# Minibinder substitutions against adenylyl-sulfate kinase

Target, adenylyl-sulfate kinase: MKPFVLWMTGLPCSGKTTIVKDLQRDIPNLAMLDGDELREWFSPKDFSKEARNEHNKRVAHLAKLLLKHGVSSVVSLVSPYMENRKTAREIVGASGQFAECYVKCSLAKCEERDVKGMYAKARKGEIKQFTGIDDPYEAPENADLTIDTEHEPPSESADKIRDFLRSKSLV

Starting binder, 71 residues: QSKEAIKSLILDLIKFFLKIFKEHKKEVKERKAAGKADDDDDEDEKDRKFFRRTIPLIIILIKMYKSVANN

This is the structural model for those sequences.
Amino acid sequence: MKPFVLWMTGLPCSGKTTIVKDLQRDIPNLAMLDGDELREWFSPKDFSKEARNEHNKRVAHLAKLLLKHGVSSVVSLVSPYMENRKTAREIVGASGQFAECYVKCSLAKCEERDVKGMYAKARKGEIKQFTGIDDPYEAPENADLTIDTEHEPPSESADKIRDFLRSKSLV
Amino acid sequence: QSKEAIKSLILDLIKFFLKIFKEHKKEVKERKAAGKADDDDDEDEKDRKFFRRTIPLIIILIKMYKSVANN
């Protein structure tokens, strides 16, 4: 088995973190690089596009470091811009060991879920530059894997990721 | 995975954290030199917030250490 980086991108509340926790139950030594937690680590209160781009690069460098040491990771980020995801792949640089996963869920469904009230706060203007409300999300056109979390439970999405990883001999 | 491999990972993670901390201190210095640092400039509080932000990475490290230390 080879270590891997699974770069998950999708709208807030698309189900990314729940899926990664499912994967961690049976993929040993799988690190979750969670965007909400990492934002507090690397990006102080500057949410400008430039700060988000730098945050994205730092996460990619951490994923590369883990990969160098044989540790697989799943990046659970919104990662809203195509250039972010392109840059992450370039930084990690490990052909066949980096995969982009588009976690597809409509804005309407993500907002209906709104698990932590973040969409509601963004609609009230209490959160600025919120992806999907007042900051764009650039959906991938050529992701290595697309999963539709709007129409399936998290366990089914996780199984599709497991099947993908097996098809690449990564698990 | 040997204990030496885990030590190498820990050292690289420490270097990664120190690099990010150095970049943080450089950014603060450059903002002050540009006259843009005008709010809460309590550097000790900013440093505490920065180190607190490493907790999730420490959790990753602990999980990996436990996985190998049990062998």
């Amino acid at each position: 088995m080879k270590p891997f980086v699974l770069w998950m991108t999708g709208l807030p509340c698309s189900g990314k973190t729940t899926i990664v926790k499912d994967l961690q139950r049976d993929i040993p030594n799988l690190a979750m690089l969670d965007g909400d937690e990492l934002r507090e680590w690397f990006s102080p209160k500057d949410f400008s596009k430039e700060a988000r781009n730098e945050h994205n690069k730092r996460v990619a460098h951490l994923a590369k470091l883990l990969l160098k040491h044989g540790v697989s990771s799943v990046v659970s980020l919104v990662s809203p811009y195509m250039e972010n995801r392109k840059t992450a792949r370039e930084i990690v640089g490990a052909s066949g060991q980096f995969a982009e996963c588009y976690v597809k869920c409509s804005l309407a469904k993500c907002e209906e879920r709104d698990v932590k009230g973040m969409y509601a706060k963004a609609r009230k203007g209490e959160i600025k530059q919120f992806t999907g409300i007042d900051d764009p999300y650039e959906a991938p056109e050529n992701a290595d894997l697309t999963i539709d979390t709007e129409h399936e439970p998290p366990s089914e999405s996780a199984d599709k990721i497991r099947d993908f990883l097996r098809s690449k001999s990564l698990v | 995975q040997s204990k030496e491999a885990i030590k190498s990972l820990i050292l690289d993670l420490i270097k990664f954290f120190l690099k990010i901390f150095k970049e943080h201190k450089k950014e603060v210095k450059e903002r002050k030199a540009a006259g843009k640092a005008d709010d809460d400039d309590d550097e000790d509080e900013k440093d505490r917030k920065f180190f607190r932000r490493t907790i999730p990475l420490i959790i990753i490290l602990i999980k990996m250490y436990k996985s190998v230390a049990n062998n």

The site combines a largely nonpolar helical surface (target H61, L62, L65, L66 and H69) with the aromatic pair W41 and F42, charged R58 and K68, and nearby loops. Binder helix 1 presents L9, D12, L13, F16, I20 and E23, while R53 and L57 on helix 2 meet target W41.

All structures and binding effects here are predicted rather than measured. Each mutant is made from, and compared with, the incumbent, the best design so far.

## 1. L57→Y

Substituting L57→Y in helix 2 leaves predicted affinity about the same. Leucine contacts target W41, and the larger tyrosine also reaches L38 and L62. The broader contact brings no evident benefit, so leucine stays.

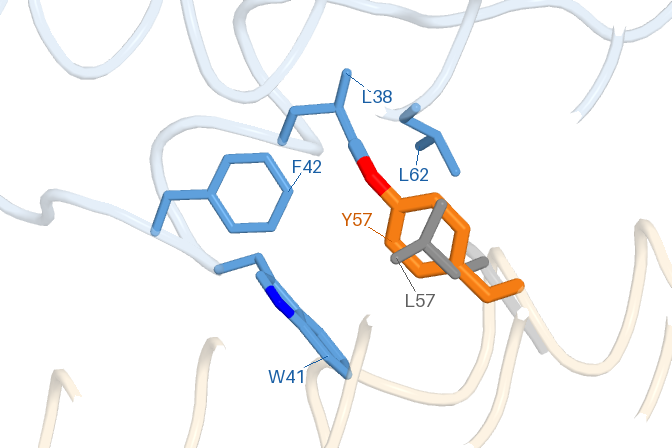
L57→Y, with the old side chain gray, the new one orange, and target L38, W41, F42 and L62 blue. The close-ups each come from a single predicted structure, whose polar contacts are dashed; the text counts only contacts that most of the models share.

## 2. L57→F

With L57→F, predicted affinity is essentially unchanged. Phenylalanine rests against target W41 as leucine does. Neither aromatic replacement improves on the aliphatic side chain, and the incumbent stands.

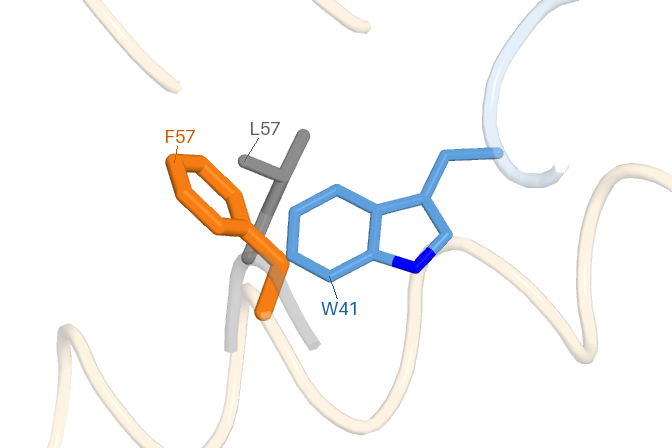
L57→F beside target W41, with the old binder overlaid on the new pose.

## 3. F50→L

F50→L, in helix 2, makes little difference to predicted affinity. Phenylalanine only grazes target W41, whereas leucine settles against it. The binder shifts and its R53 gains a salt bridge to target E40, but the substitution is not kept.

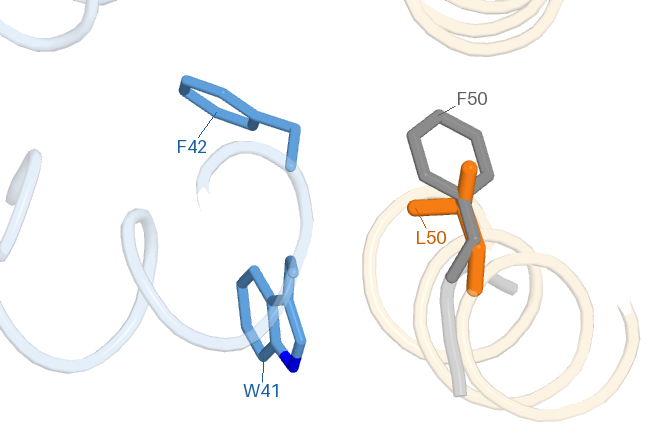
F50→L near target W41 and F42.

## 4. I20→V

Predicted affinity holds steady with I20→V in helix 1. Although the pose moves and binder D12 loses its packing against target H69, valine still reaches target F42 and R58. One carbon fewer seems tolerable here; isoleucine remains.

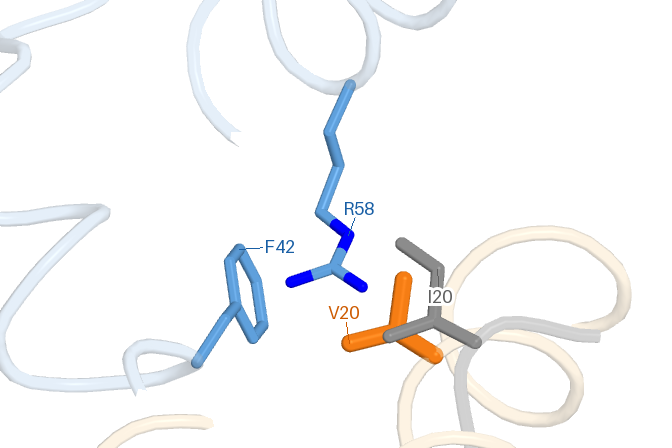
I20→V with target F42 and R58.

## 5. L13→K

L13→K in helix 1 sharply decreases predicted affinity and is discarded. Leucine lies against target L65, while the mutant cannot be placed reliably. The likely cost is burying a charge where two hydrophobic side chains met.

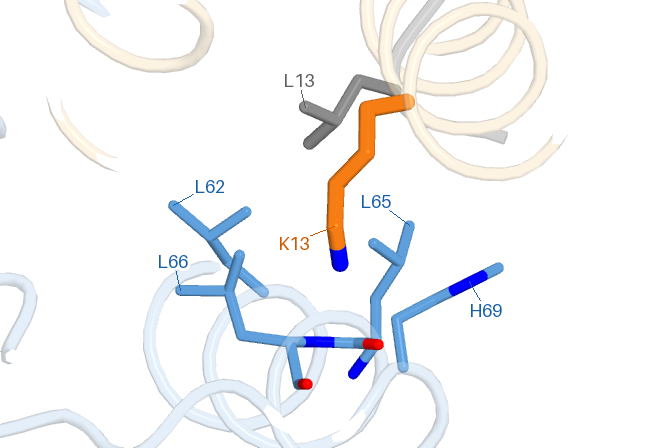
L13→K overlaid on the earlier pose, with target L62, L65, L66 and H69.

## 6. F16→Q and T54→F

Combining F16→Q in helix 1 with T54→F in helix 2 greatly decreases predicted affinity. In the incumbent, F16 contacts target H61, L62 and L65, and T54 skims target W41. The mutant has no dependable bound model and is dropped. A polar amide may replace the ring poorly, but the two effects cannot be separated.

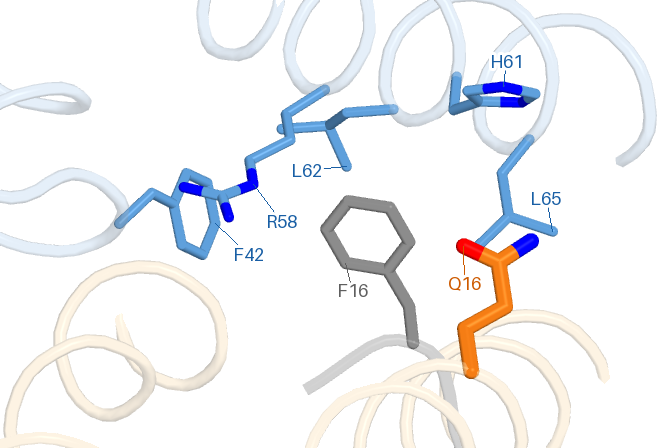
F16→Q among target F42, R58, H61, L62 and L65.

## 7. R53→M

The helix 2 mutant R53→M roughly matches the incumbent in predicted affinity and is not adopted. Arginine touches target E40, W41 and P44 and hydrogen-bonds to the E40 backbone. Methionine keeps only W41, while binder M64 gains contact with target L66. The hydrogen bond appears dispensable or compensated.

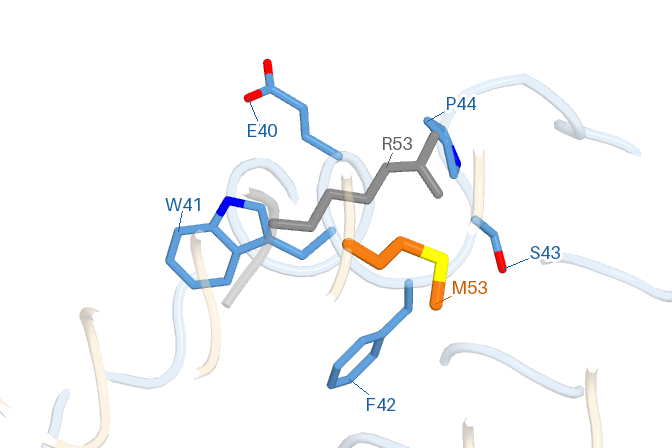
R53→M beside target E40, W41 and P44.

## 8. F16→V

F16→V produces a large decrease in predicted affinity, so phenylalanine stays. The mutant's placement is uncertain. Short, branched valine probably cannot span target H61, L62 and L65 as the ring does, and it is less suited to a helix.

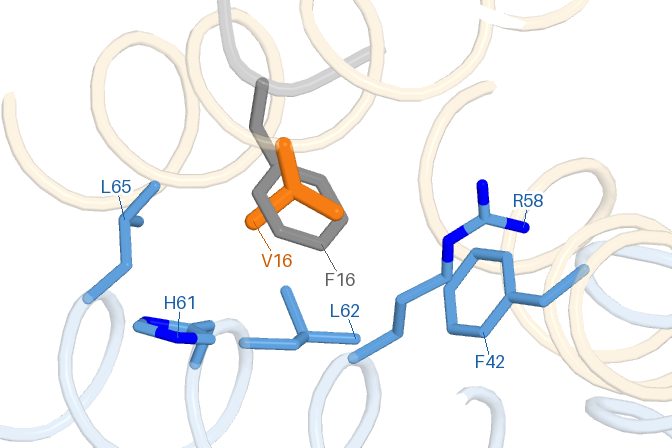
F16→V superimposed on the earlier pose, with target H61, L62 and L65.

## 9. F16→M and F50→Y

When F16→M accompanies F50→Y, predicted affinity decreases steeply, and neither is kept. No convincing complex emerges. Binder F50 has only marginal contact with target W41, so losing the F16 ring from target H61, L62 and L65 is the likelier cause. That fits the other F16 mutants, although tyrosine may contribute.

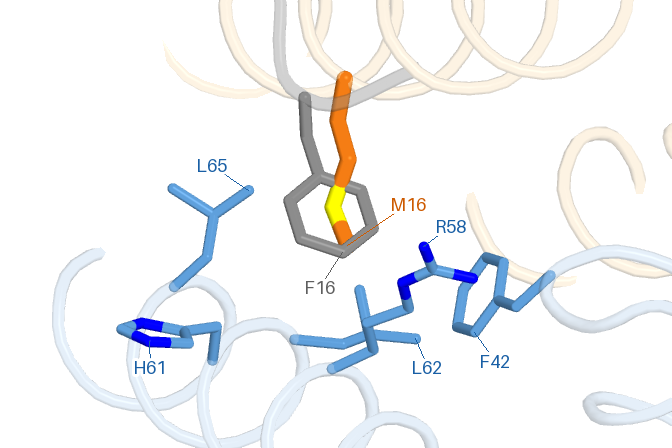
F16→M facing target H61, L62 and L65.

## 10. F50→L and T54→Y

Together, F50→L and T54→Y leave predicted affinity about level. Both original residues brush target W41. Here leucine makes no lasting contact and tyrosine remains peripheral despite its size, so the incumbent holds.

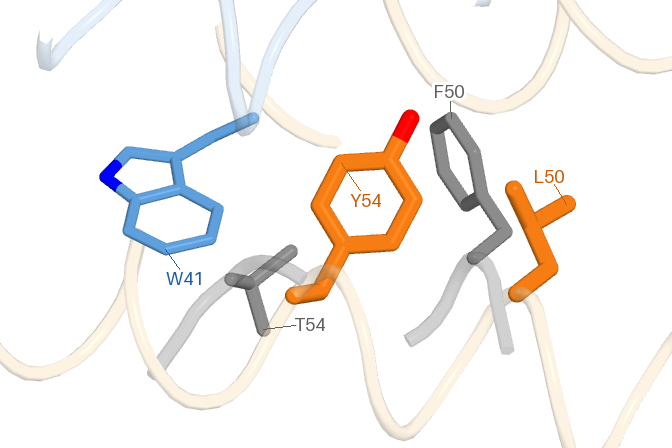
F50→L and T54→Y near target W41, with the old binder overlaid on the new pose.

## 11. L9→E

Predicted affinity decreases with L9→E in helix 1, which is rejected. Leucine contacts target H69; the mutant has no well-defined binding position. A carboxylate is probably costly to strip of water beside this largely nonpolar surface.

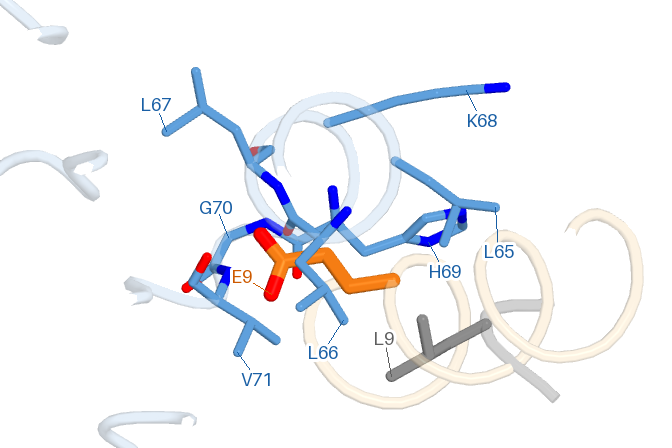
L9→E placed on the earlier pose, with target L65, L66 and H69.

## 12. H24→F and T54→S

Pairing H24→F in helix 1 with T54→S increases predicted affinity. Phenylalanine lightly touches target P44, where histidine had no stable contact, and serine gives up threonine's faint contact with target W41. Binder R53 gains a salt bridge to target E40, while binder D12 loses packing against target H69. These small changes do not show which substitution helps. Both enter the new incumbent.

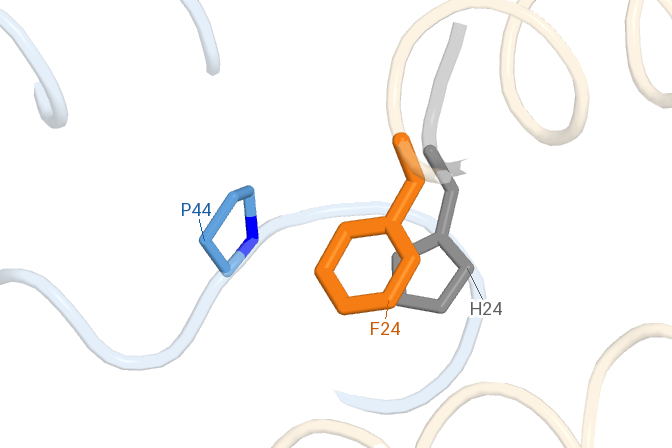
H24→F next to target P44.

## 13. L9→F

L9→F increases predicted affinity and is carried forward. Leucine reached only target H69, but the ring also covers L65 and L66, suggesting that this patch rewards more hydrophobic surface.

The binder also repositions: its L61, M64 and Y65 gain contacts with target L66, A31 and H69, respectively, while its R53 loses both packing and the salt bridge with target E40.

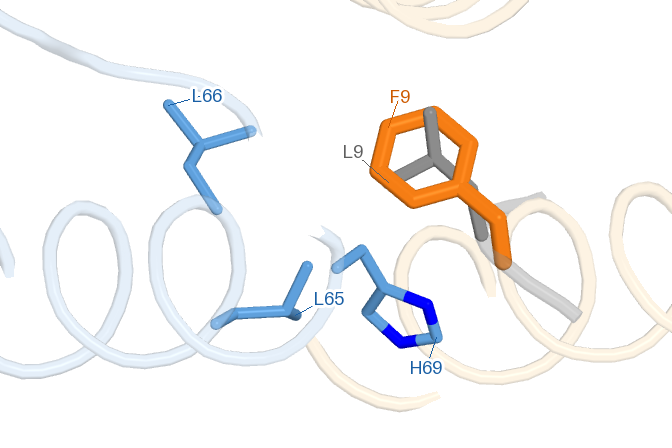
L9→F against target L65, L66 and H69.

## 14. D12→L

With D12→L in helix 1, predicted affinity decreases sharply. Aspartate touches target L65, forms a salt bridge with K68 and hydrogen-bonds to H69. The mutant yields no trustworthy pose, plausibly because leucine can make neither polar interaction. Aspartate is retained.

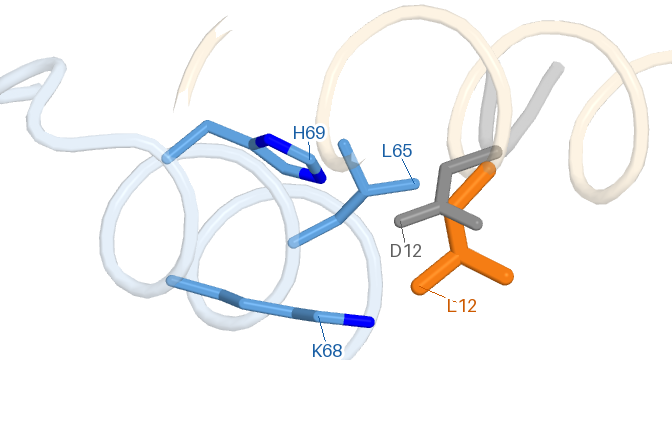
D12→L overlaid on the earlier pose, with target L65, K68 and H69.

## 15. E27→K

The helix 1 charge reversal E27→K greatly decreases predicted affinity and is set aside. Glutamate only grazes target S43 and lysine has no persistent partner, so direct contacts explain little. The pose shifts, however, undoing the contacts just gained by binder L61, M64 and Y65. Repulsion from nearby target R58 is a possible trigger.

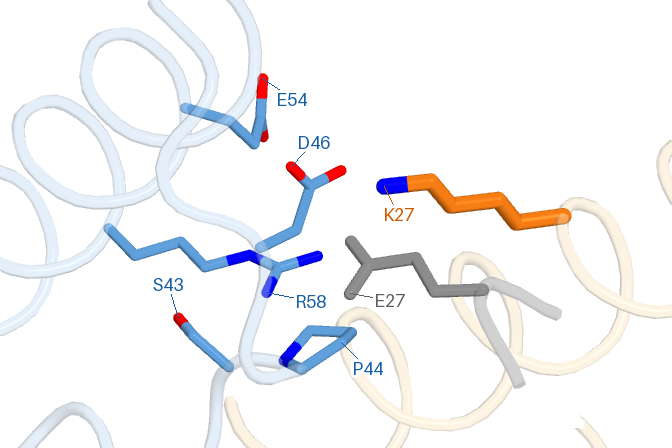
E27→K with target S43, P44, D46, E54 and R58.

## 16. M64→K

Predicted affinity increases with M64→K in helix 2, and this mutant becomes the incumbent. Methionine contacts target L30 and A31. Lysine keeps both, adds target N29, and hydrogen-bonds to the backbone of P28 and L30. Its hydrocarbon stem apparently preserves packing while its amine satisfies carbonyl oxygens.

Elsewhere, binder D38 gains a hydrogen bond to the target K45 backbone, and binder E23 no longer sits close to like-charged target E54.

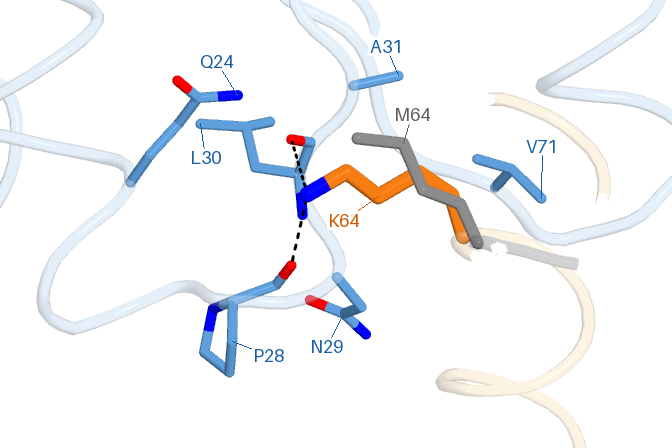
M64→K beside target P28, N29, L30 and A31.

## 17. L57→K

L57→K decreases predicted affinity and is not kept. In the incumbent, leucine now lies against target F42; lysine meets target E37 and W41 instead. Binder F17 and S54 gain contacts with target W41, including a hydrogen bond from S54, but binder F24 loses target F42, S43 and P44. The lost packing probably outweighs the gains.

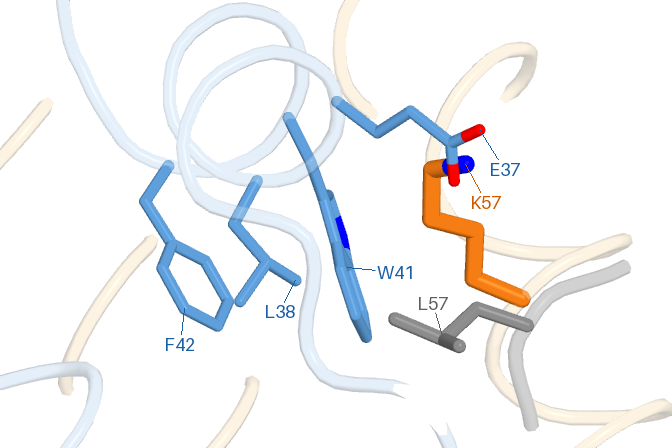
L57→K near target E37, L38, W41 and F42.

## The resulting design

Mutant 16 is the best overall, carrying L9→F, H24→F, T54→S and M64→K. Its predicted affinity is far higher than that of the starting binder, and its interface is modelled with confidence.

Final binder: QSKEAIKSFILDLIKFFLKIFKEFKKEVKERKAAGKADDDDDEDEKDRKFFRRSIPLIIILIKKYKSVANN

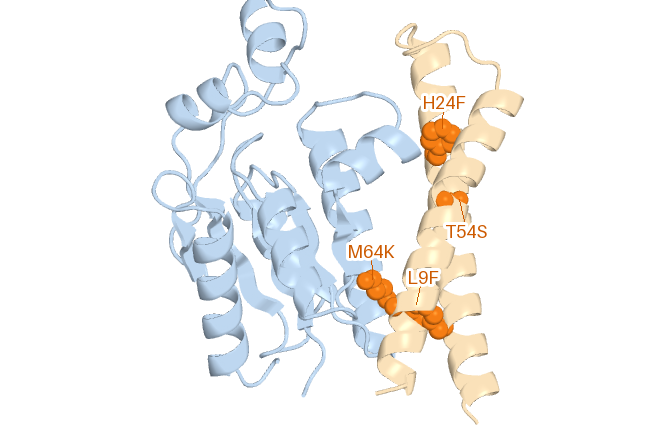
The final complex, with the target pale blue, the binder pale orange and side chains that differ from the start as orange spheres.

## What this target wants from a binder

The predictions favor a hydrophobic face on helix 1, with binder F9, L13 and F16 meeting around target L65. Phenylalanine improves on leucine at position 9, and every mutant lacking the ring at 16 fares far worse. Binder F24 and L57 cover target F42, although F24 was introduced only alongside S54. Binder L61 and Y65 extend the packing toward target L66 and H69.

The favored polar residues have specific partners. Binder D12 pairs with target K68 and H69, and binder K64 donates hydrogen bonds to the target backbone at P28 and L30. In the final model, binder E23 and E27 both form salt bridges with target R58, as binder R31 does with target D46.

Binder positions 20, 50, 53 and 54 look more permissive, and 57 accepts aromatics in the starting design. The predictions argue against glutamate at 9, lysine at 13, 27 or 57, a smaller side chain at 16, and exchanging the aspartate at 12 for a hydrophobic residue.